Substitutions in a minibinder against a MEKHLA domain-containing protein

The target is a MEKHLA domain-containing protein from Pseudomonadota, possibly just one domain of it.

Target sequence: MADPVPAQYFEEETAARIALIADSFERLLRRPLVPHGEDMVTALWEAPCAIVAHGIEADPVFFFGNRVALAAFECDAAGFTTMPSRLSAEEMLRDERQSLLDRVTRDDFINDYGGMRVSATGRRFRIDDAVVWNLIDAQGARHGQAATFTV

Starting binder sequence: GPLTLEEAKERPEYGPFAELVENFAPFVLKNLDPEKRERFVENALELLPPEDRPRAERLVREVVAEH

Folding the sequences together gives this model.
Amino acid sequence: MADPVPAQYFEEETAARIALIADSFERLLRRPLVPHGEDMVTALWEAPCAIVAHGIEADPVFFFGNRVALAAFECDAAGFTTMPSRLSAEEMLRDERQSLLDRVTRDDFINDYGGMRVSATGRRFRIDDAVVWNLIDAQGARHGQAATFTV
Amino acid sequence: GPLTLEEAKERPEYGPFAELVENFAPFVLKNLDPEKRERFVENALELLPPEDRPRAERLVREVVAEH
Repeated sequence: MADPVPAQYFEEETAARIALIADSFERLLRRPLVPHGEDMVTALWEAPCAIVAHGIEADPVFFFGNRVALAAFECDAAGFTTMPSRLSAEEMLRDERQSLLDRVTRDDFINDYGGMRVSATGRRFRIDDAVVWNLIDAQGARHGQAATFTV
Repeated sequence: GPLTLEEAKERPEYGPFAELVENFAPFVLKNLDPEKRERFVENALELLPPEDRPRAERLVREVVAEH
């Protein structure tokens, strides 16, 4: 049975934040993250790679994780979107992860990133081919960061 | 005797285990169904050497029960 798009992602303010994931990727990386011409929330949800995003608060919390990401993290959307993004990395690598995120804040994106992550059950798993980018609107304001990766 | 959280936090070799049960668990356990809660127990104990796992099991199960 296919997992439907979580209803929370269609709330107006949330859906706008989610659309910025794809829009920012295309502007920064000069290629589409997902095929054009589809409902953007659904397209990101169904993408064959993991896609996650968090906000800009001091201890950023995820606001989006697609089907692939939620399966890897062993979460539902409600649980995943209450989780601080810092907790998804293995503790020994958290300072290194923060350093990489600081570079993305400075440089707008990085690619070829990888490492170990921790699921909701404590299972360790590897991510590869990660691209991390800033979520930047048409006026240049920052709204968070997103990543796409292989599991 | 049974492993306590204080003991786990004092021993560097138990660091990953202590971090999982103290700092990670409160954010994730409430959203886990019973099967995933058992998997949490198994994964937490696997962070310890096999010889230490029996003495740690009560601590982990108490953490799961609290949430």

All structures and binding effects here are computational predictions, not experimental measurements.

The first design puts G15K into the starting binder, our initial reference, and predicted affinity is essentially unchanged. Neither glycine nor lysine at this position in helix 2 makes a steady contact with the target, so the added charge has no evident partner. The reference keeps G15.

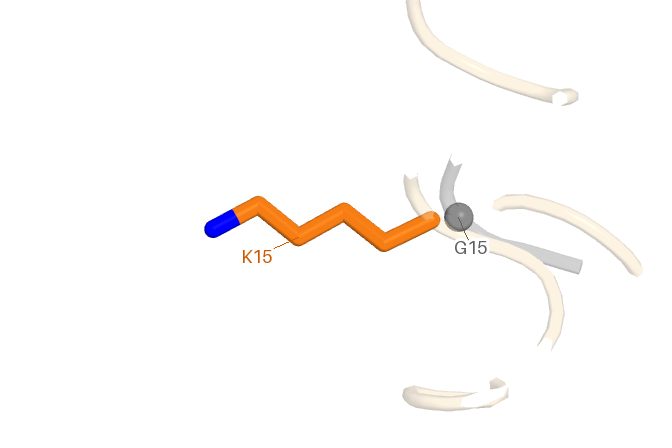
G15K, with no target residue near enough to draw; close-ups show the old side chain in gray, the new one in orange and target residues in blue. Throughout, dashed lines are the polar contacts of just the one model drawn; the discussion ignores those that don't recur across predictions.

V28I and L32I together come out behind in the prediction. In helix 2, I28 keeps the valine's contact with target A120 and adds T121. In the following loop, though, I32 holds only target T121, where leucine also reached A120. Binder F24 also loses target S119, and binder F40 loses T121. The altered branching may fit this patch less well, and both substitutions are dropped.

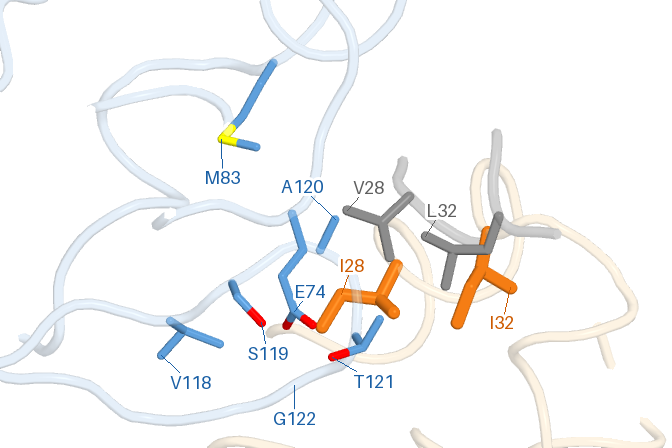
V28I and L32I beside target residues including A120 and T121.

R58A, in helix 4, is expected to enhance affinity and becomes the reference. Neither side chain has a steady target contact, so the effect is presumably indirect. Binder F27 trades target P84 and L87 for G79, M83 and A120, while binder F24 loses S119. The contacts don't explain how the alanine brings this about.

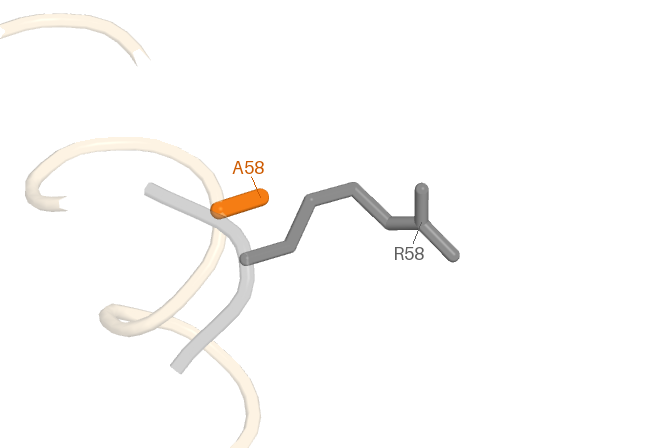
R58A, with no target residue close enough to show.

With F40Y and N43H in helix 3, predicted affinity is much lower, and no reliable bound arrangement emerges. In the reference, F40 rests against target T121, while N43 hydrogen-bonds to that threonine, including its backbone, and packs against G122 and R123. A histidine ring may not reproduce the amide's geometry, and the tyrosine hydroxyl needs extra room. Either could be responsible, and neither is kept.

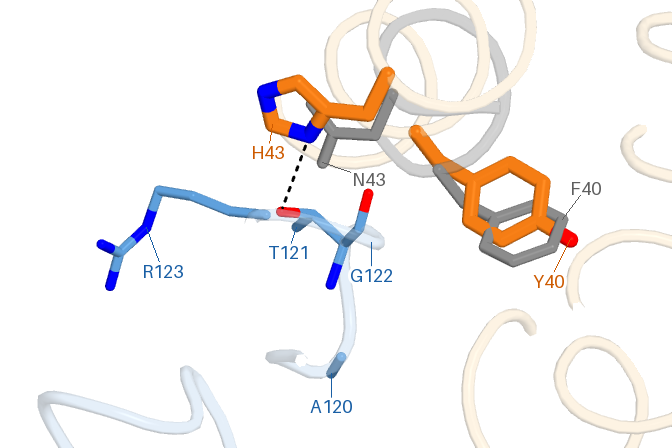
F40Y and N43H with target A120, T121, G122 and R123.

The pair G15R and F24H, both in helix 2, is favored by the calculation. R15 only grazes target E91, an acid that glycine did not reach. H24 keeps the phenylalanine's packing on target L87 and A120, gives up V118 and adds a hydrogen bond to the S119 backbone. Binder F27 also regains target L87. A ring that can both pack and hydrogen-bond plausibly suits this spot, although the two substitutions share the credit. Both enter the reference.

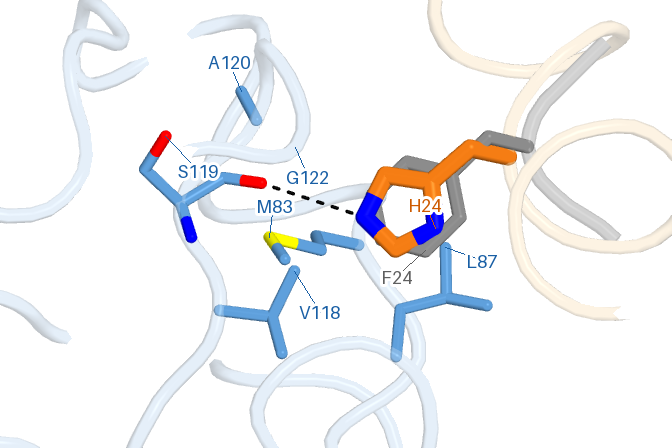
F24H among target L87, V118, S119 and A120.

P50E leaves predicted affinity about where it was. This helix 4 position has no steady contact with the target as proline or as glutamate, and the reference keeps its proline.

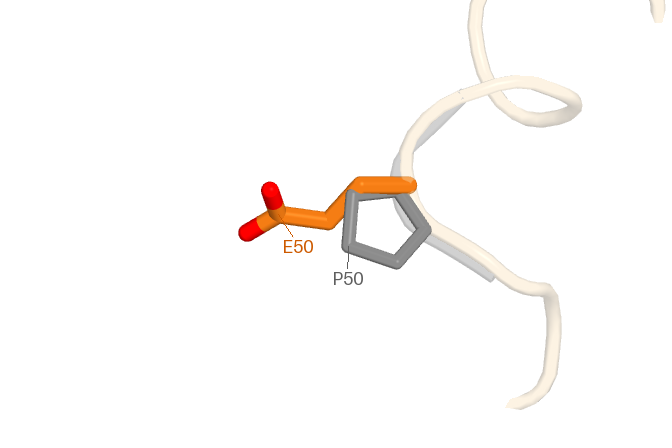
P50E, with no target residue within drawing range.

Combining P16E with P50E gives a design predicted to bind more weakly. Position 50 still makes no contact. In helix 2, where P16 had no steady partner, E16 packs on target E90 and E91, hydrogen-bonds to the backbone of E91 and M92, and forms a salt bridge with R124. Meanwhile binder H24 gains target V118 and binder V28 gains A120, but F27 leaves target C75, G79 and M83, picking up P84. That shift may outweigh the new polar contacts. The reference stays as it is.

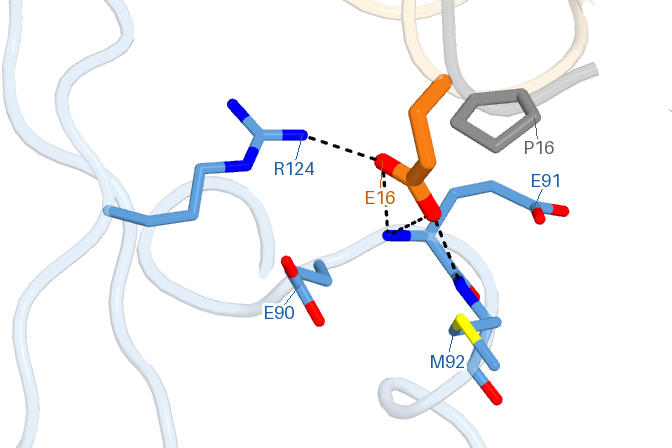
P16E with target E90, E91, M92 and R124.

R15L with F27Y is disfavored by the calculation and is not kept. L15 loses the arginine's glancing contact with target E91. F27, in helix 2, had lain across target C75, G79, M83, L87 and A120, whereas Y27 touches only P84 and L87. Binder H24 also loses target A120 and moves its backbone hydrogen bond from S119 to L87. The hydroxyl may fit poorly in this largely nonpolar site, though its effect can't be separated from that of losing the arginine.

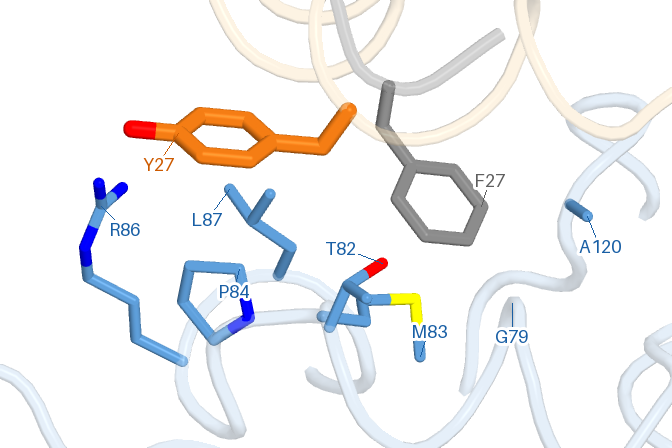
F27Y near target G79, M83, P84, L87 and A120.

V63T makes no appreciable difference to predicted affinity. It swaps a methyl for a hydroxyl in helix 4, with no steady target contact before or after, and V63 stays in the reference.

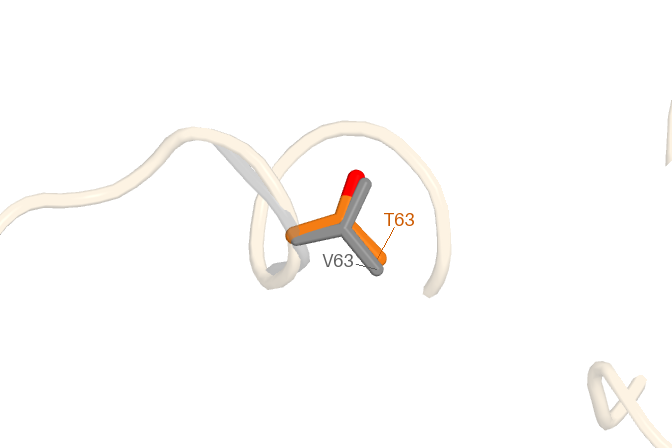
V63T, with no target residue nearby to draw.

A design carrying E19R, N31P, L32Y and F40Q comes out far behind in the prediction and is discarded. It has no dependable docking position, so only the old contacts can guide us. E19 lay against the like-charged target E91, N31 against G79, L32 against A120 and T121, and F40 against T121. Arginine at 19 looks sensible electrostatically, but proline could distort the end of helix 2, and the other substitutions remake the hydrophobic surface around target T121.

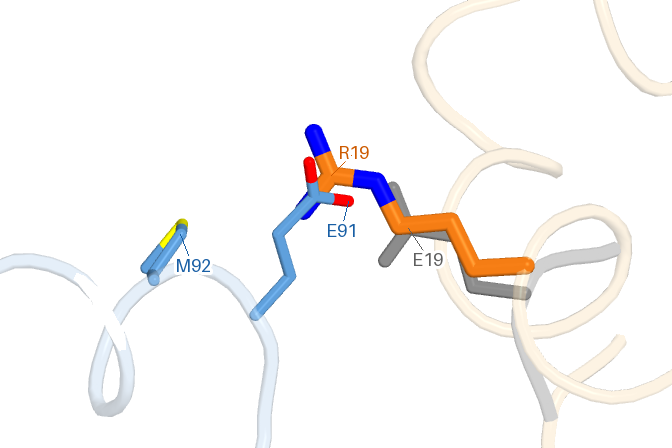
E19R, overlaid on the earlier design's pose, with target E91 and M92.

For R15A with F27L, predicted affinity is lower, and the reference is unchanged. A15 makes no contact with target E91. L27, like the tyrosine before it, touches just target P84 and L87, and binder H24 loses its packing on L87 and A120. Leucine is hydrophobic but lacks the broad, flat face of phenylalanine, so shape probably matters here as well as polarity. Again, the loss of R15 may contribute.

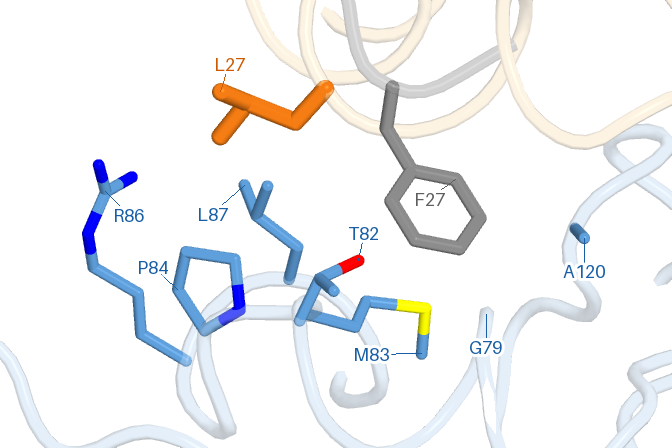
F27L near target G79, M83, P84, L87 and A120.

L20A and K36Y together are expected to reduce affinity sharply, and the binder finds no convincing placement. L20, in helix 2, had covered target G122, and K36, in helix 3, had lain along T121. Alanine probably can't reach a glycine that offers no side chain in return, while tyrosine replaces a flexible, charged chain with a bulky ring. Neither is carried forward.

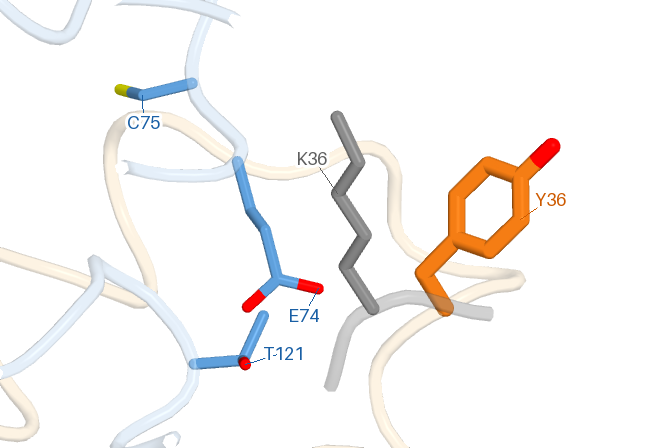
K36Y, placed on the earlier design's pose, with target E74, C75 and T121.

The calculation disfavors A8L with H24R, so both are left out. Position 8, in helix 1, has no steady target contact either way. R24 keeps the hydrogen bond to the target S119 backbone and adds one to that of L87, but its packing moves from L87 and A120 to L87 and V118. Binder F27 loses target L87. A compact ring may suit the site better than a long charged chain, though an indirect effect of L8 remains possible.

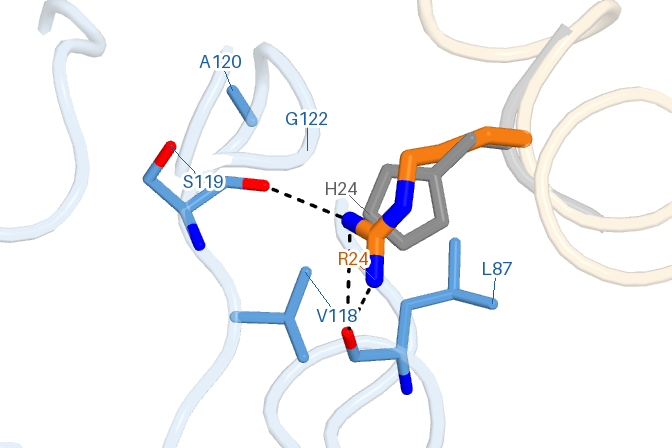
H24R among target L87, V118, S119 and A120.

With P16E, L29H, V63T and E66R, the binder is predicted to bind more tightly, and all four substitutions join the reference. Only E16 contacts the target, packing and forming a salt bridge with R124 despite the nearby negative charge of E90. H29 in helix 2 and T63 and R66 in helix 4 have no steady contacts, just like the residues they replace. The salt bridge is a tempting explanation, but it also formed in the disfavored design with P50E, where F27 shifted. Its value seems to depend on context, and the other substitutions may matter.

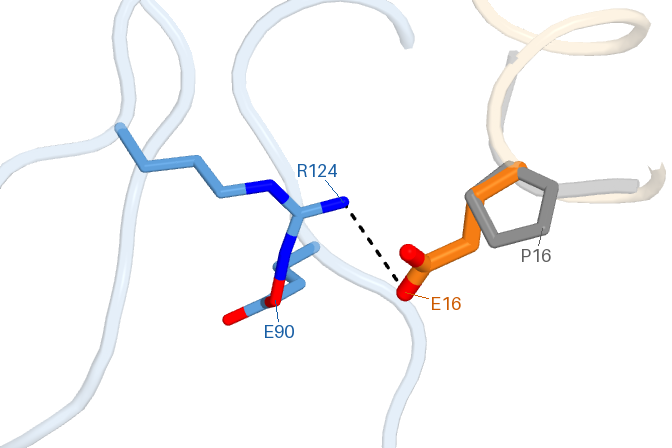
P16E with target E90 and R124.

Predicted affinity is far lower with E19I, N31D, K36D and F40L, and no trustworthy complex results. In the current reference, N31 packs on target G79 and hydrogen-bonds to T82, K36 hydrogen-bonds to the E74 backbone, and both K36 and F40 touch T121. Isoleucine removes the charge at 19 near target E91, but D36 would put an acid near E74, aspartate at 31 lacks the amide donor, and L40 offers less surface. Any of these could contribute, and none is kept.

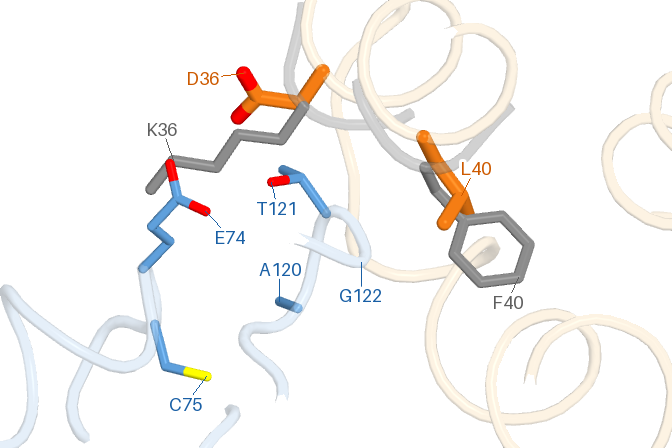
K36D and F40L with target residues including E74 and T121.

R15Y, F27Y, L32Y and L47M are strongly disfavored as a set, and the calculation gives no credible binding mode. In the reference, R15 now forms a salt bridge with target E91, F27 has extended its packing to T82, L32 covers A120 and T121, and L47 in helix 3 just brushes R124. The tyrosines would remove that charge pair and might crowd both packing sites. The reference stands.

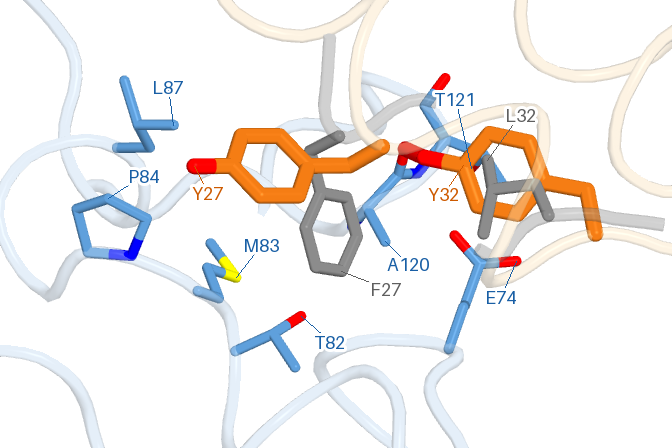
F27Y and L32Y with target residues including M83, L87, A120 and T121.

The design with H24M, L32M, F40L and N43M is predicted to bind much more weakly, with no well-defined position on the target. Methionine side chains cannot replace the hydrogen bonds from H24 to target S119 or from N43 to T121, and the changes at 32 and 40 reshape the packing on that same threonine. Hydrophobic bulk alone appears insufficient here, and the design is dropped.

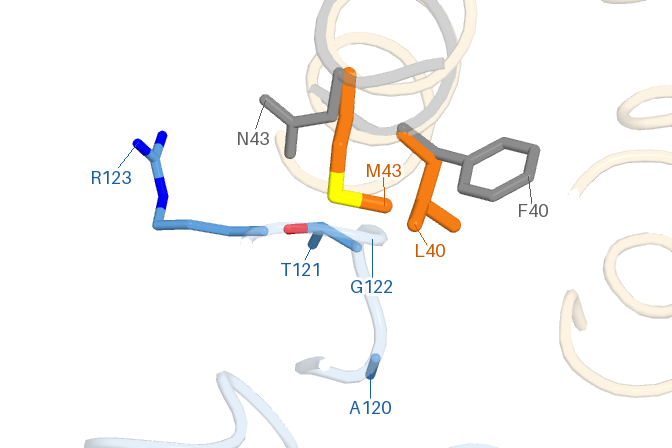
N43M and F40L, superimposed on the earlier design's pose, with target A120, T121, G122 and R123.

F27M with R39Y falls well behind in the prediction and is set aside. M27 retains only target T82 and M83 from the phenylalanine's broad footprint. In helix 3, Y39 still packs on target T121 but loses the arginine's salt bridge with E74, and binder K36 loses its hydrogen bond to the E74 backbone. Both the thinner packing and the lost charge pair probably count.

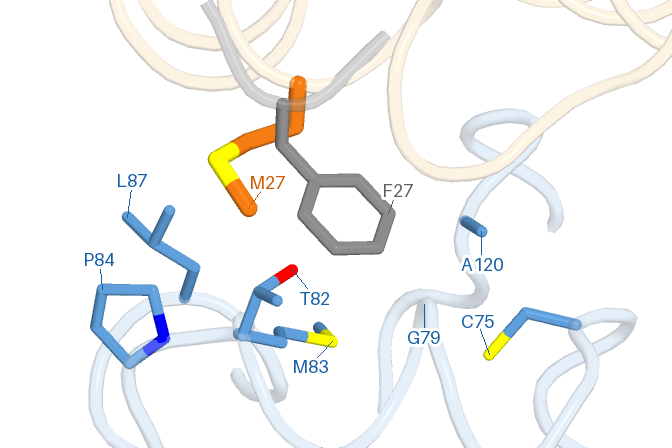
F27M near target C75, G79, T82, M83, L87 and A120.

Together, R15Y, E16W, N31L and K36R are expected to reduce affinity greatly. Y15 hydrogen-bonds to target E91 and W16 packs on E90 and R124, but both salt bridges from these positions are gone. L31 keeps target G79 and gains M83 while losing the hydrogen bond to T82. R36 preserves the lysine's contacts and adds packing on target E74. Binder F27 again slides toward target P84, away from C75, G79 and T82. The added packing apparently cannot make up for these losses, and the reference is retained.

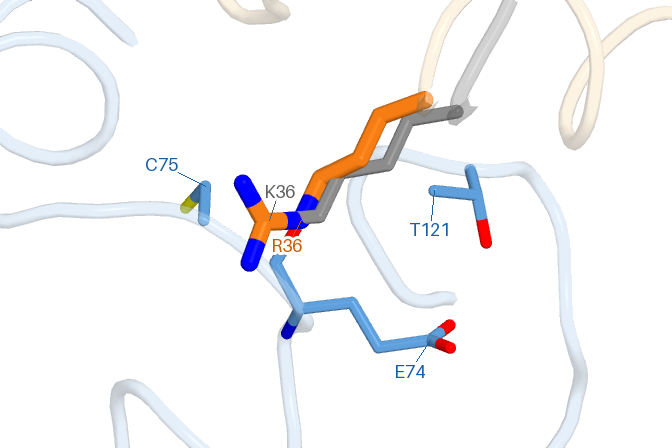
K36R with target E74, C75 and T121.

The best design overall therefore carries G15R, P16E, F24H, L29H, R58A, V63T and E66R. Its predicted affinity is much higher than the starting binder's, and its interface is modelled with confidence.

Final binder sequence: GPLTLEEAKERPEYREFAELVENHAPFVHKNLDPEKRERFVENALELLPPEDRPRAEALVRETVARH

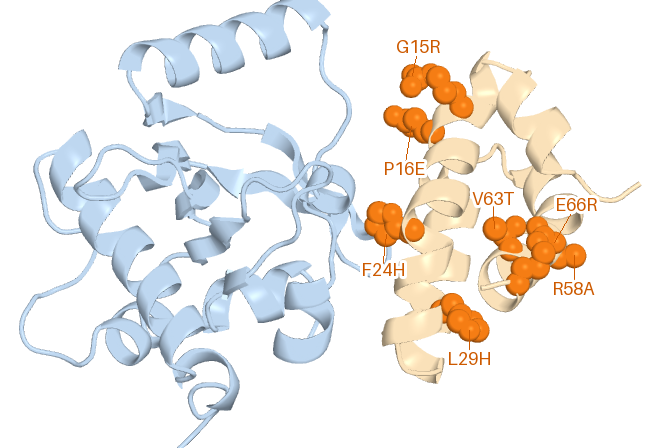
The whole final complex, with the target in pale blue, the binder in pale orange and side chains that differ from the start as orange spheres.

The predictions favor a binder that wraps the target's S119 to R123 stretch with helices 2 and 3 and the loop between them. That means hydrophobic side chains at L20, L32 and F40, over target G122, A120 and T121, and an amide at N43 to hydrogen-bond with T121. At 24 they favor histidine, which packs while bonding to the target S119 backbone. At 27 they favor phenylalanine spread across target C75, G79, T82, M83, L87 and A120, with N31 bonding to T82 alongside. Around this core they favor complementary charges: binder R15 with target E91, E16 with R124, and K36 and R39 near E74.

The calculations argue against tyrosine, leucine or methionine at 27, against remodelling the side chains around target T121, and against trading salt bridges for aromatic bulk. These preferences come from grouped substitutions, so individual contributions remain uncertain, and whether binder E19 could usefully lose its charge near target E91 is still open. Positions away from the interface can also matter, as R58A shows, so it is worth checking how F27 sits after any substitution.